Interviewer: The target is a C-type lysozyme inhibitor domain-containing protein from Phyllobacteriaceae, possibly just one domain of it.

Target sequence: MRIKLLAIALLAASQGSAAELTISIPGYMDFPVERIQATYDCRGQTLEVEYANAGPVSLAAFVYDGLPVVAANVLSGSGVRYAGRQYIWWTKGKDASLYDLMQGQDAAPVLECSEVR

Starting antibody Fv, numbered sequentially along each chain: VH: EVQLQESGPSLVKPSQTLSLTCSVTGDSVTDYVRSWIRKFPGNKLEYMGYIRTNGRIYYHPSLKSRISITRDTSKNQYYLQLNSVTTEDTATYYCASAGEYVWGAGTTVTVSS VL: DIVLTQSPATLSVTPGDSVSLSCRASQSVSIILHWYQQKSHESPRLLIKYADQLFSGIPSRFSGSGSGTDFTLSINSVETEDFGMYFCQQQKNNPYTFGGGTKLEIK

This is the structural model for those sequences.
């Protein structure tokens, strides 16, 4: 059985076409894909995030600083963390923060956000 | 309560630089996205640009060659510079805080010889 | 740029009437659409954020609806202090843009 991760459309990038990326994971069970759109208010900056969940696989996709980020859920002690490129997207309830790991371990988040809807 | 107040000249000659200051009270200038917006005669509003909490800046493409937005954390202020002004830059200029949706009172700037 | 088209340009009403103001976007802005009121000699005041969220301190006779490209501001039983200009604003894409405004005036 072949399992495919659906391409995540980057709706926050309304200026261009949605990106299509298909990944087949050999031997992985076929799970229904649940897609969830969320809008965040980041102290006057808006971030639109698409979550894609398929069984144990959880992804978050968004555009930051003009470039797409696809982040995979990783283990965390609290909240839900997603790692992609140099970024950590960390959610706790309606609150969320974006960290840039290239700014160092103790750097403040580059975005501090609350979910709108 | 966050308050914003614009200051600067009310009259600027064509080809000169328009310089405005926004004084912030009630929070730190770095706490929210800070923007400049202007209202032309005839009630047209234009979002000129902003400076984000992390210091990154956006400028409206039509202004990019002549606009500068900066801030001074120690004075709790942020600034607009608009170079090479023409009579078409005559407007009421507002500083505003996105996210808290607070606007200054506005300052009317006339560009005339 | 995303163009926001507000209609009507002018709306003449008697206090007590209920009205709806339209804002249409040239492309989808999702729910990232805000409504402002501006009275003569005042700065804009936020009424509705994110299409339908009533801002703190705004009377409940104001409401918003819509998503994507078609948005409505509704005023149930207009009061005399409601006369003035109304603007929609999108913050989905840079440059952020405003509509041309609707003037609400006494009949």
């Amino acid at each position: 059985m072949r399992i495919k991760l659906l391409a995540i459309a980057l709706l926050a990038a309304s200026q261009g076409s949605a990106a299509e990326l298909t990944i087949s994971i050999p031997g992985y069970m076929d799970f229904p894909v649940e897609r969830i759109q969320a809008t965040y208010d980041c102290r006057g900056q808006t971030l639109e995030v698409e979550y894609a969940n398929a069984g144990p696989v959880s992804l978050a996709a968004f555009v930051y600083d003009g470039l797409p980020v696809v982040a995979a859920n990783v283990l965390s002690g609290s909240g839900v963390r997603y790692a992609g490129r140099q970024y950590i997207w960390w959610t706790k309830g309606k609150d969320a923060s974006l960290y840039d790991l290239m700014q160092g371990q103790d750097a403040a988040p580059v975005l501090e956000c609350s979910e709108v809807r | 309560e966050v308050q914003l107040q614009e200051s600067g000249p009310s009259l600027v000659k064509p080809s000169q630089t328009l310089s405005l200051t926004c004084s912030v009270t009630g929070d730190s200038v770095t706490d929210y996205v800070r923007s400049w917006i202007r209202k032309f005669p005839g009630n047209k509003l234009e979002y000129m640009g902003y400076i984000r909490t992390n210091g990154r800046i956006y400028y409206h493409p039509s202004l990019k060659s002549r606009i500068s937005i900066t801030r001074d954390t120690s004075k709790n202020q942020y600034y607009l510079q608009l170079n090479s002004v023409t009579t078409e830059d005559t407007a009421t200029y507002y500083c505003a805080s996105a996210g808290e949706y607070v606007w200054g009172a506005g300052t009317t700037v006339t560009v005339s010889s | 740029d995303i163009v926001l088209t507000q209609s009507p340009a002018t709306l003449s009403v008697t206090p007590g009437d209920s009205v709806s103001l339209s804002c249409r976007a040239s492309q989808s802005v999702s729910i990232i659409l805000h409504w402002y009121q501006q009275k003569s000699h005042e700065s804009p005041r936020l009424l509705i954020k994110y299409a339908d969220q009533l801002f703190s301190g705004i009377p409940s006779r104001f409401s918003g609806s819509g998503s994507g490209t078609d948005f409505t501001l509704s005023i149930n039983s207009v009061e005399t202090e409601d006369f003035g200009m109304y603007f929609c604003q999108q913050q989905k894409n840079n440059p952020y843009t405003f509509g041309g405004g609707t003037k609400l005036e006494i009949k």

Designer: Every structure and binding outcome here is computed rather than measured.

Interviewer: The first step changes VH arginine 52 to histidine, VH glycine 99 to threonine, VL tyrosine 50 to leucine and VL asparagine 94 to threonine. Is binding gained or reduced?

Designer: Sharply reduced, in the prediction, with no reliable pose left. VL Tyr50 rests against the target's Asp41 and Val116 in the starting design, while the other three only graze the target. Losing that ring may matter, but the mutations come together, so none can be singled out.

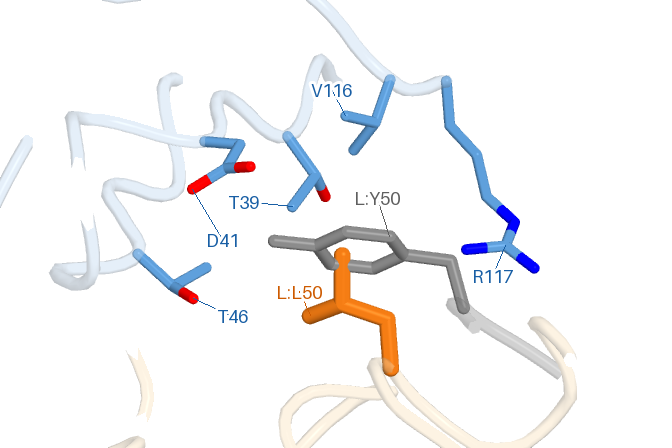
VL tyrosine 50 to leucine near target Asp41 and Val116, with the old side chain gray, the new one orange and target residues blue. Each close-up shows one of several predicted models, with close polar atoms joined by dashes; the text goes by what most predictions agree on, which may be fewer bonds.

Interviewer: What is the expected outcome of VL asparagine 94 to threonine alone?

Designer: Likely much impaired, again without a dependable pose. Asn94 only brushes the target's Gln15, which doesn't explain so large an effect. This mutation could by itself account for the previous result.

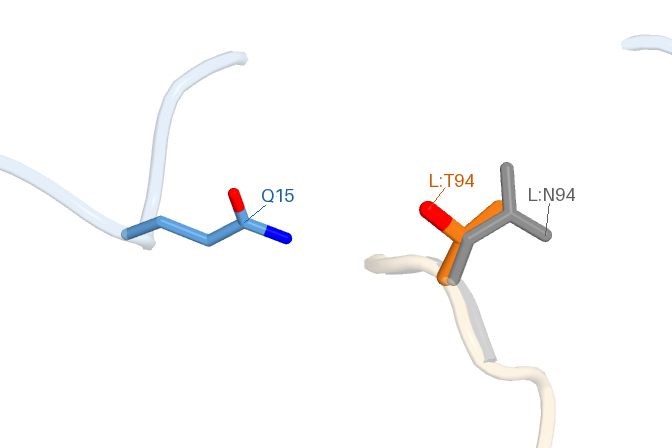
VL asparagine 94 to threonine, overlaid on the earlier pose near target Gln15.

Interviewer: Would VL isoleucine 32 to serine bind less well than the running best?

Designer: Yes, far less well by prediction, and the binder finds no settled position. Ile32, in CDR-L1, lies against the target's Thr39, Thr46 and Glu48, all on strands. Small, polar serine probably cannot fit their carbon surfaces as isoleucine does.

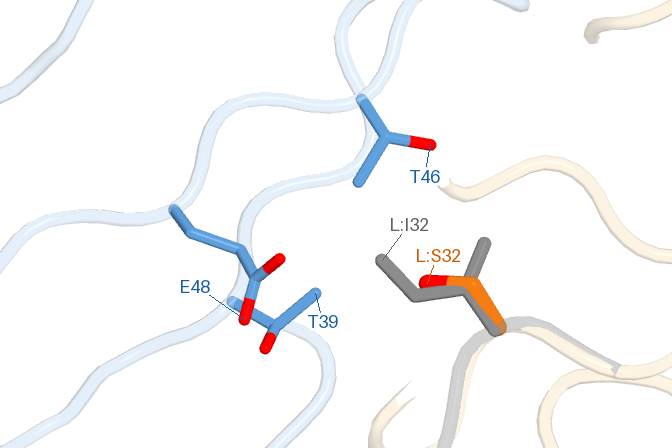
VL isoleucine 32 to serine, overlaid on the earlier pose beside target Thr39, Thr46 and Glu48.

Interviewer: Does VL lysine 92 to arginine gain or lose binding?

Designer: It is predicted to lose heavily, leaving the pose uncertain. Lys92, in CDR-L3, leans on the target's Glu48 and forms a salt bridge with it. Arginine keeps the positive charge, so that contact offers no clear explanation.

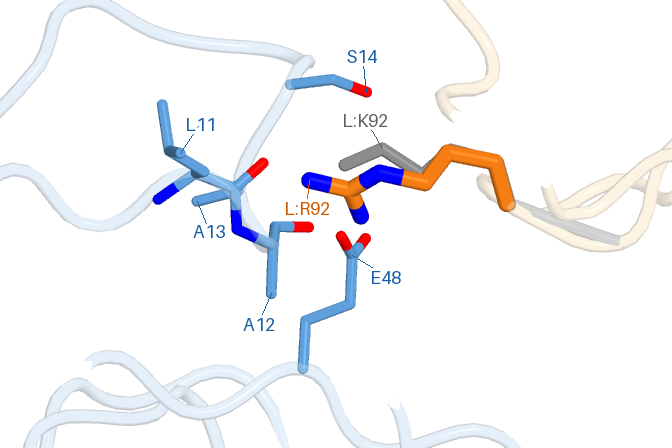
VL lysine 92 to arginine, overlaid on the earlier pose near target Glu48 and Leu11 to Ser14.

Interviewer: How should VL glutamine 27 to serine compare with the running best?

Designer: Likely far worse, with no trustworthy pose. Gln27 makes only glancing contact with the target's Ser14, too little to account for this. The starting pose may simply be fragile in the predictions.

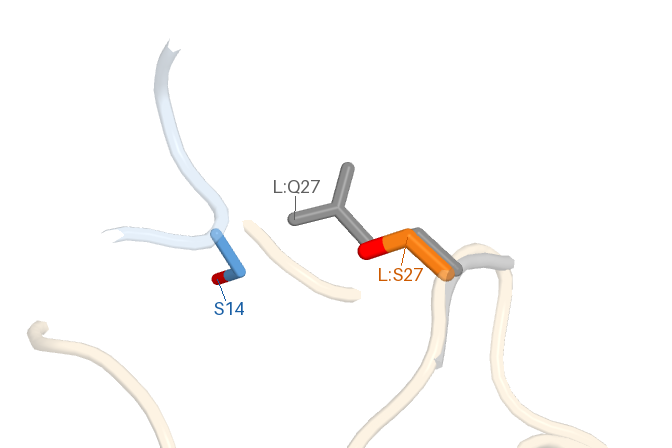
VL glutamine 27 to serine, overlaid on the earlier pose near target Ser14.

Interviewer: Would VH alanine 98 to glutamate weaken binding?

Designer: No, it is predicted to bind better, and it becomes the running best. This CDR-H3 residue sits against the target's Gly44 both before and after. Glutamate adds length and negative charge, but forms no salt bridge with the target, so its contacts leave the gain unexplained.

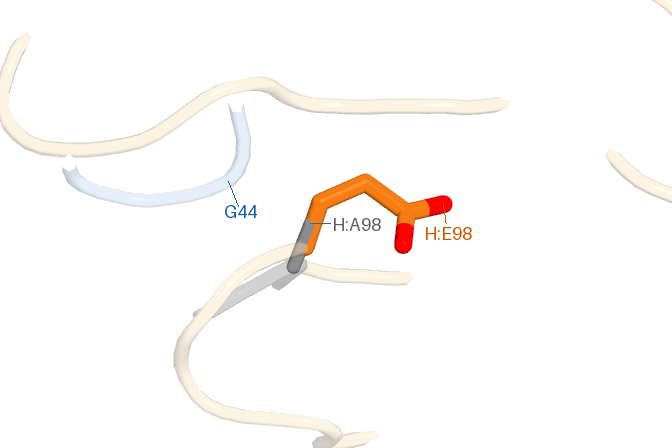
VH alanine 98 to glutamate beside target Gly44.

Interviewer: With VH Glu98 in place, is binding gained or reduced by VL glutamine 91 to asparagine?

Designer: Neither; predicted binding is about the same. Neither residue holds a consistent contact with the target here, which fits a shorter amide making little difference. The running best keeps Gln91.

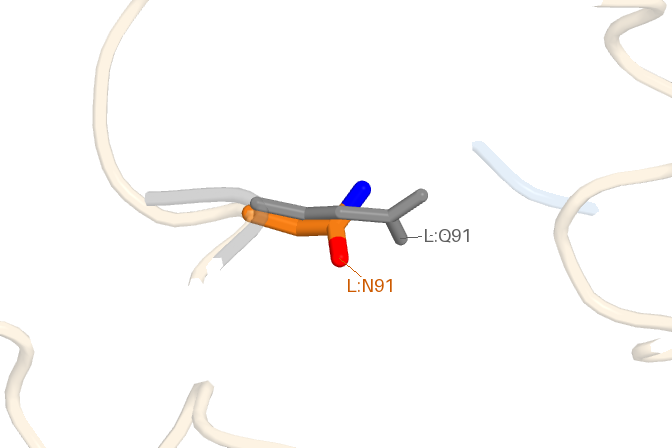
VL glutamine 91 to asparagine, with no target residue close enough to be drawn.

Interviewer: What is expected from VL isoleucine 32 to phenylalanine?

Designer: Binding is likely much impaired, and no convincing pose emerges. Phenylalanine is hydrophobic too, but its rigid ring may be too bulky for the space against the target's Thr39, Thr46 and Glu48. Together with the serine result, this suggests that the site needs isoleucine's size and branched shape.

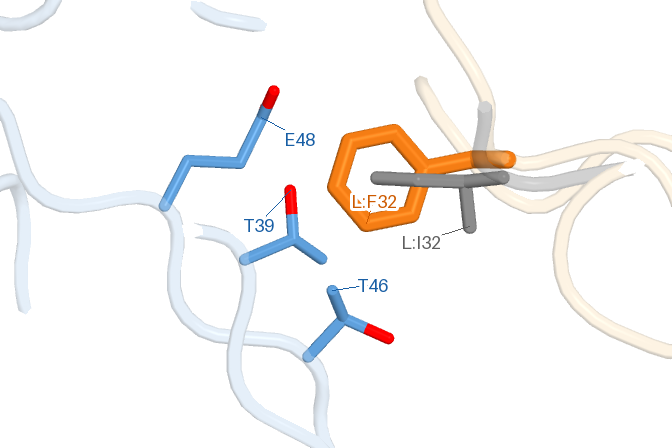
VL isoleucine 32 to phenylalanine, overlaid on the earlier pose beside target Thr39, Thr46 and Glu48.

Interviewer: Take VH tyrosine 32 to lysine, VH glutamate 98 to proline, VH tyrosine 101 to leucine and VL isoleucine 31 to glycine. Would that variant bind less well?

Designer: Yes, much less well in the model, which cannot place it reliably. VH Tyr32 lies against the target's Arg43, where lysine would bring like charges together. Glycine removes the side chain that VL Ile31 lays on the target's Thr39 and Arg117. Proline replaces the helpful VH Glu98 and may constrain its loop, while VH Tyr101 only skims the target's Asp41. Any of these could contribute.

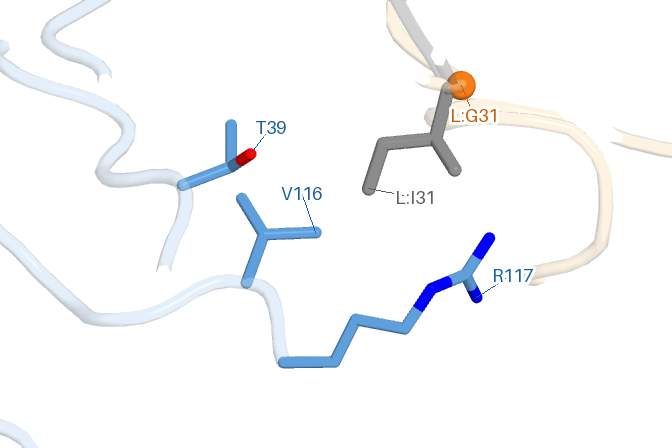
VL isoleucine 31 to glycine, overlaid on the earlier pose near target Thr39, Val116 and Arg117.

Interviewer: Is binding gained or reduced with VH arginine 52 to glycine, VH arginine 56 to leucine, VH glycine 99 to arginine and VL tyrosine 50 to phenylalanine?

Designer: Greatly reduced, by prediction, with the pose unresolved. In the running best, VH Arg52 and Arg56 both form salt bridges with the target's Asp65, and neither replacement can. Arginine at VH 99 may crowd the target's Asp41, Arg43 and Gly44, and VL 50 loses its hydroxyl. The effects cannot be separated.

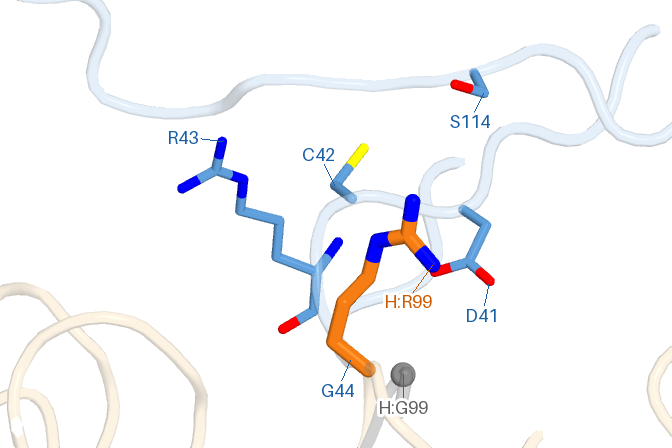
VH glycine 99 to arginine, overlaid on the earlier pose near target Asp41, Arg43 and Gly44.

Interviewer: What is the outlook for VH aspartate 31 to asparagine, VH arginine 52 to asparagine, VL isoleucine 31 to phenylalanine and VL asparagine 93 to phenylalanine?

Designer: Likely far weaker than the running best, with no credible pose. VH Arg52 normally meets the target's Gln45 and Asp65, which a short asparagine may not reach. A ring at VL 31 may fit poorly against the target's Thr39 and Arg117. VH Asp31 only grazes the target's Arg43, and VL Asn93 has no lasting contact. The cause remains open.

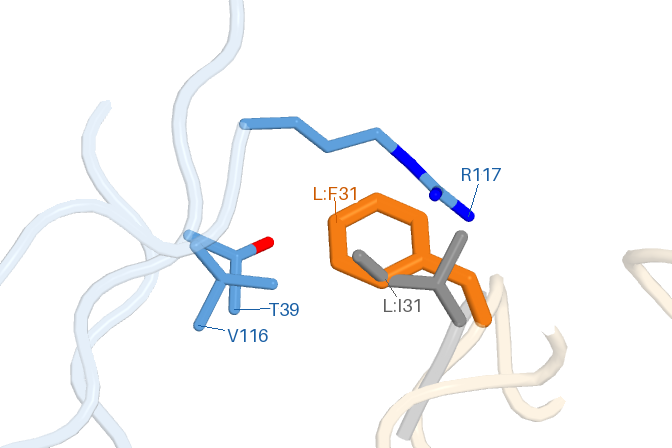
VL isoleucine 31 to phenylalanine, overlaid on the earlier pose near target Thr39, Val116 and Arg117.

Interviewer: Would VH tyrosine 32 to serine, VH asparagine 54 to glycine, VL tyrosine 50 to lysine and VL aspartate 52 to serine weaken binding?

Designer: Yes, severely in the prediction, and the pose is no longer well defined. This step removes the VH ring against the target's Arg43, the VL ring against its Asp41 and Val116, and VL Asp52's salt bridge with its Arg117. VH Asn54 by now only brushes the target's Tyr64. The combined loss of packing and charge pairing is a plausible cause.

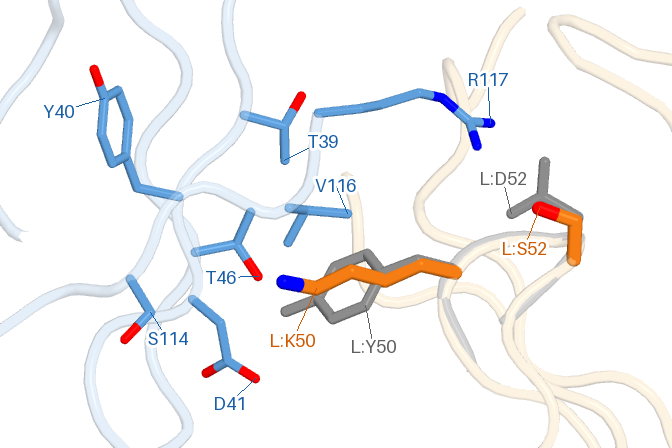
VL tyrosine 50 to lysine and aspartate 52 to serine, overlaid on the earlier pose near target Asp41, Val116 and Arg117.

Interviewer: Is binding gained or reduced with VH arginine 52 to tyrosine?

Designer: Gained, in the model, making this the running best. Tyrosine gives up the salt bridge with the target's Asp65 but still rests on its Gln45. Elsewhere, VL Tyr50 now reaches the target's Thr46, and VL Gln91 hydrogen-bonds to the backbone of its Gly44. The ring may let the whole Fv seat more closely. Evidently this salt bridge is dispensable, perhaps because VH Arg56 can pair with Asp65 alone.

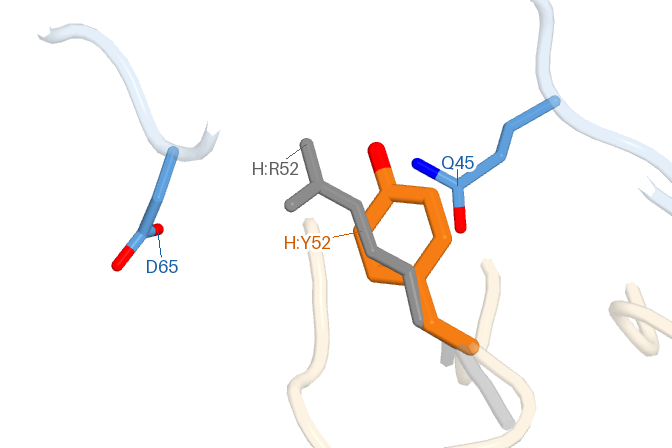
VH arginine 52 to tyrosine near target Gln45 and Asp65.

Interviewer: On that design, what is expected from VH aspartate 31 to histidine, VL glutamine 91 to asparagine, VL lysine 92 to arginine and VL tyrosine 96 to phenylalanine?

Designer: Binding is likely improved, and all four carry forward. VL Arg92 keeps lysine's packing and salt bridge with the target's Glu48. VL Asn91 loses the hydrogen bond to the target's Gly44, only skimming that residue and Thr46. VH His31 still grazes the target's Arg43, and VL Phe96 keeps a light touch on Gly44 but not Gln45. These contacts don't explain the gain, and no single mutation earns the credit. Arg92 fared badly in the starting design, so its effect seems to depend on its surroundings.

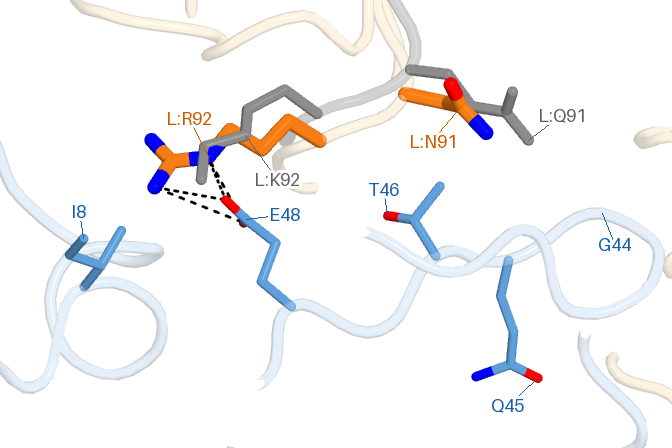
VL lysine 92 to arginine and glutamine 91 to asparagine near target Gly44, Thr46 and Glu48.

Interviewer: Would VH arginine 56 to lysine, VH glycine 99 to leucine, VL aspartate 52 to phenylalanine and VL arginine 92 to phenylalanine bind less well?

Designer: Yes, far less well by prediction, and the pose moves. The two phenylalanines lose the salt bridges with the target's Arg117 and Glu48, making only faint contact there. VH Lys56 keeps the bridge to the target's Asp65 but not the packing. VH Leu99 presses on the target's Asp41, Gly44 and Gln45, where glycine made little contact. The lost charge pairs or the added bulk could be displacing the binder.

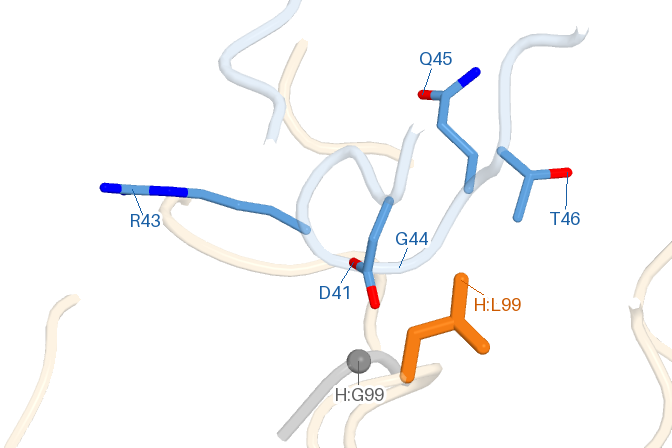
VH glycine 99 to leucine near target Asp41, Gly44 and Gln45.

Interviewer: Is binding gained or reduced with VL asparagine 93 to glutamate?

Designer: Neither; it is predicted to be about unchanged, so Asn93 stays. Asparagine only brushes the target's helical Leu11 and Ala12, and glutamate keeps no regular contact. The position probably contributes little.

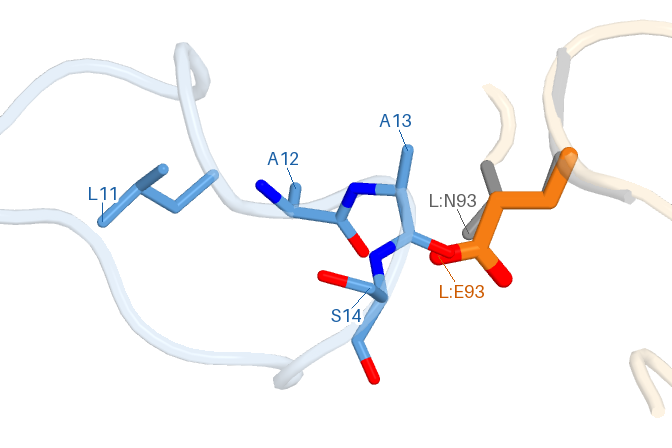
VL asparagine 93 to glutamate near target Leu11 and Ala12.

Interviewer: Which design is best overall?

Designer: The one with VH His31, Tyr52 and Glu98, and VL Asn91, Arg92 and Phe96. It is predicted to bind far better than the start, though confidence in its interface is only moderate.

Final sequences: VH: EVQLQESGPSLVKPSQTLSLTCSVTGDSVTHYVRSWIRKFPGNKLEYMGYIYTNGRIYYHPSLKSRISITRDTSKNQYYLQLNSVTTEDTATYYCASEGEYVWGAGTTVTVSS VL: DIVLTQSPATLSVTPGDSVSLSCRASQSVSIILHWYQQKSHESPRLLIKYADQLFSGIPSRFSGSGSGTDFTLSINSVETEDFGMYFCQQNRNNPFTFGGGTKLEIK

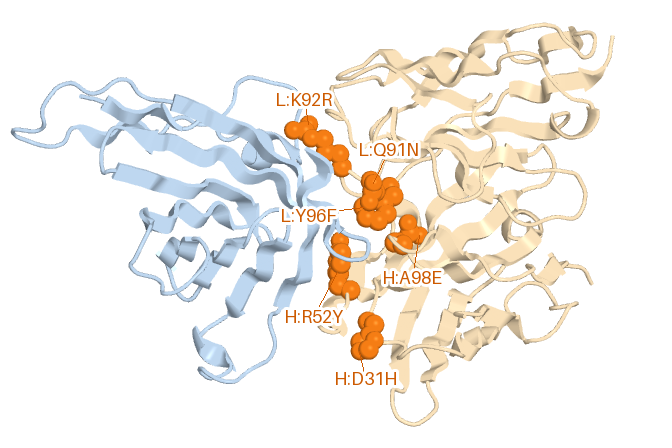
The whole final complex, with the target pale blue, the binder pale orange and side chains that differ from the start as orange spheres.

Interviewer: What does this target want from a binder?

Designer: The predictions favor close packing around the target's Arg43 to Gln45: VH Tyr32 on Arg43, VH Tyr52 on Gln45, and VH Glu98 and Val33 on Gly44, with Val33 also making a backbone hydrogen bond to Arg43. On the target's strands, they favor isoleucine at VL 32 against Thr39, Thr46 and Glu48, supported by VL Ile31 on Val116 and Arg117 and VL Tyr50 on Asp41, Thr46 and Val116. Complementary charges complete the interface: positive at VH 56 for the target's Asp65, positive at VL 92 for its Glu48, and negative at VL 52 for its Arg117.

They disfavor serine or phenylalanine at VL 32 and, in the starting design, even modest changes at VL 27 and 94. Enlarging VH Gly99, replacing the VH 32 or VL 50 tyrosines, or removing those complementary charges also looks risky, though that evidence comes only from combined mutations.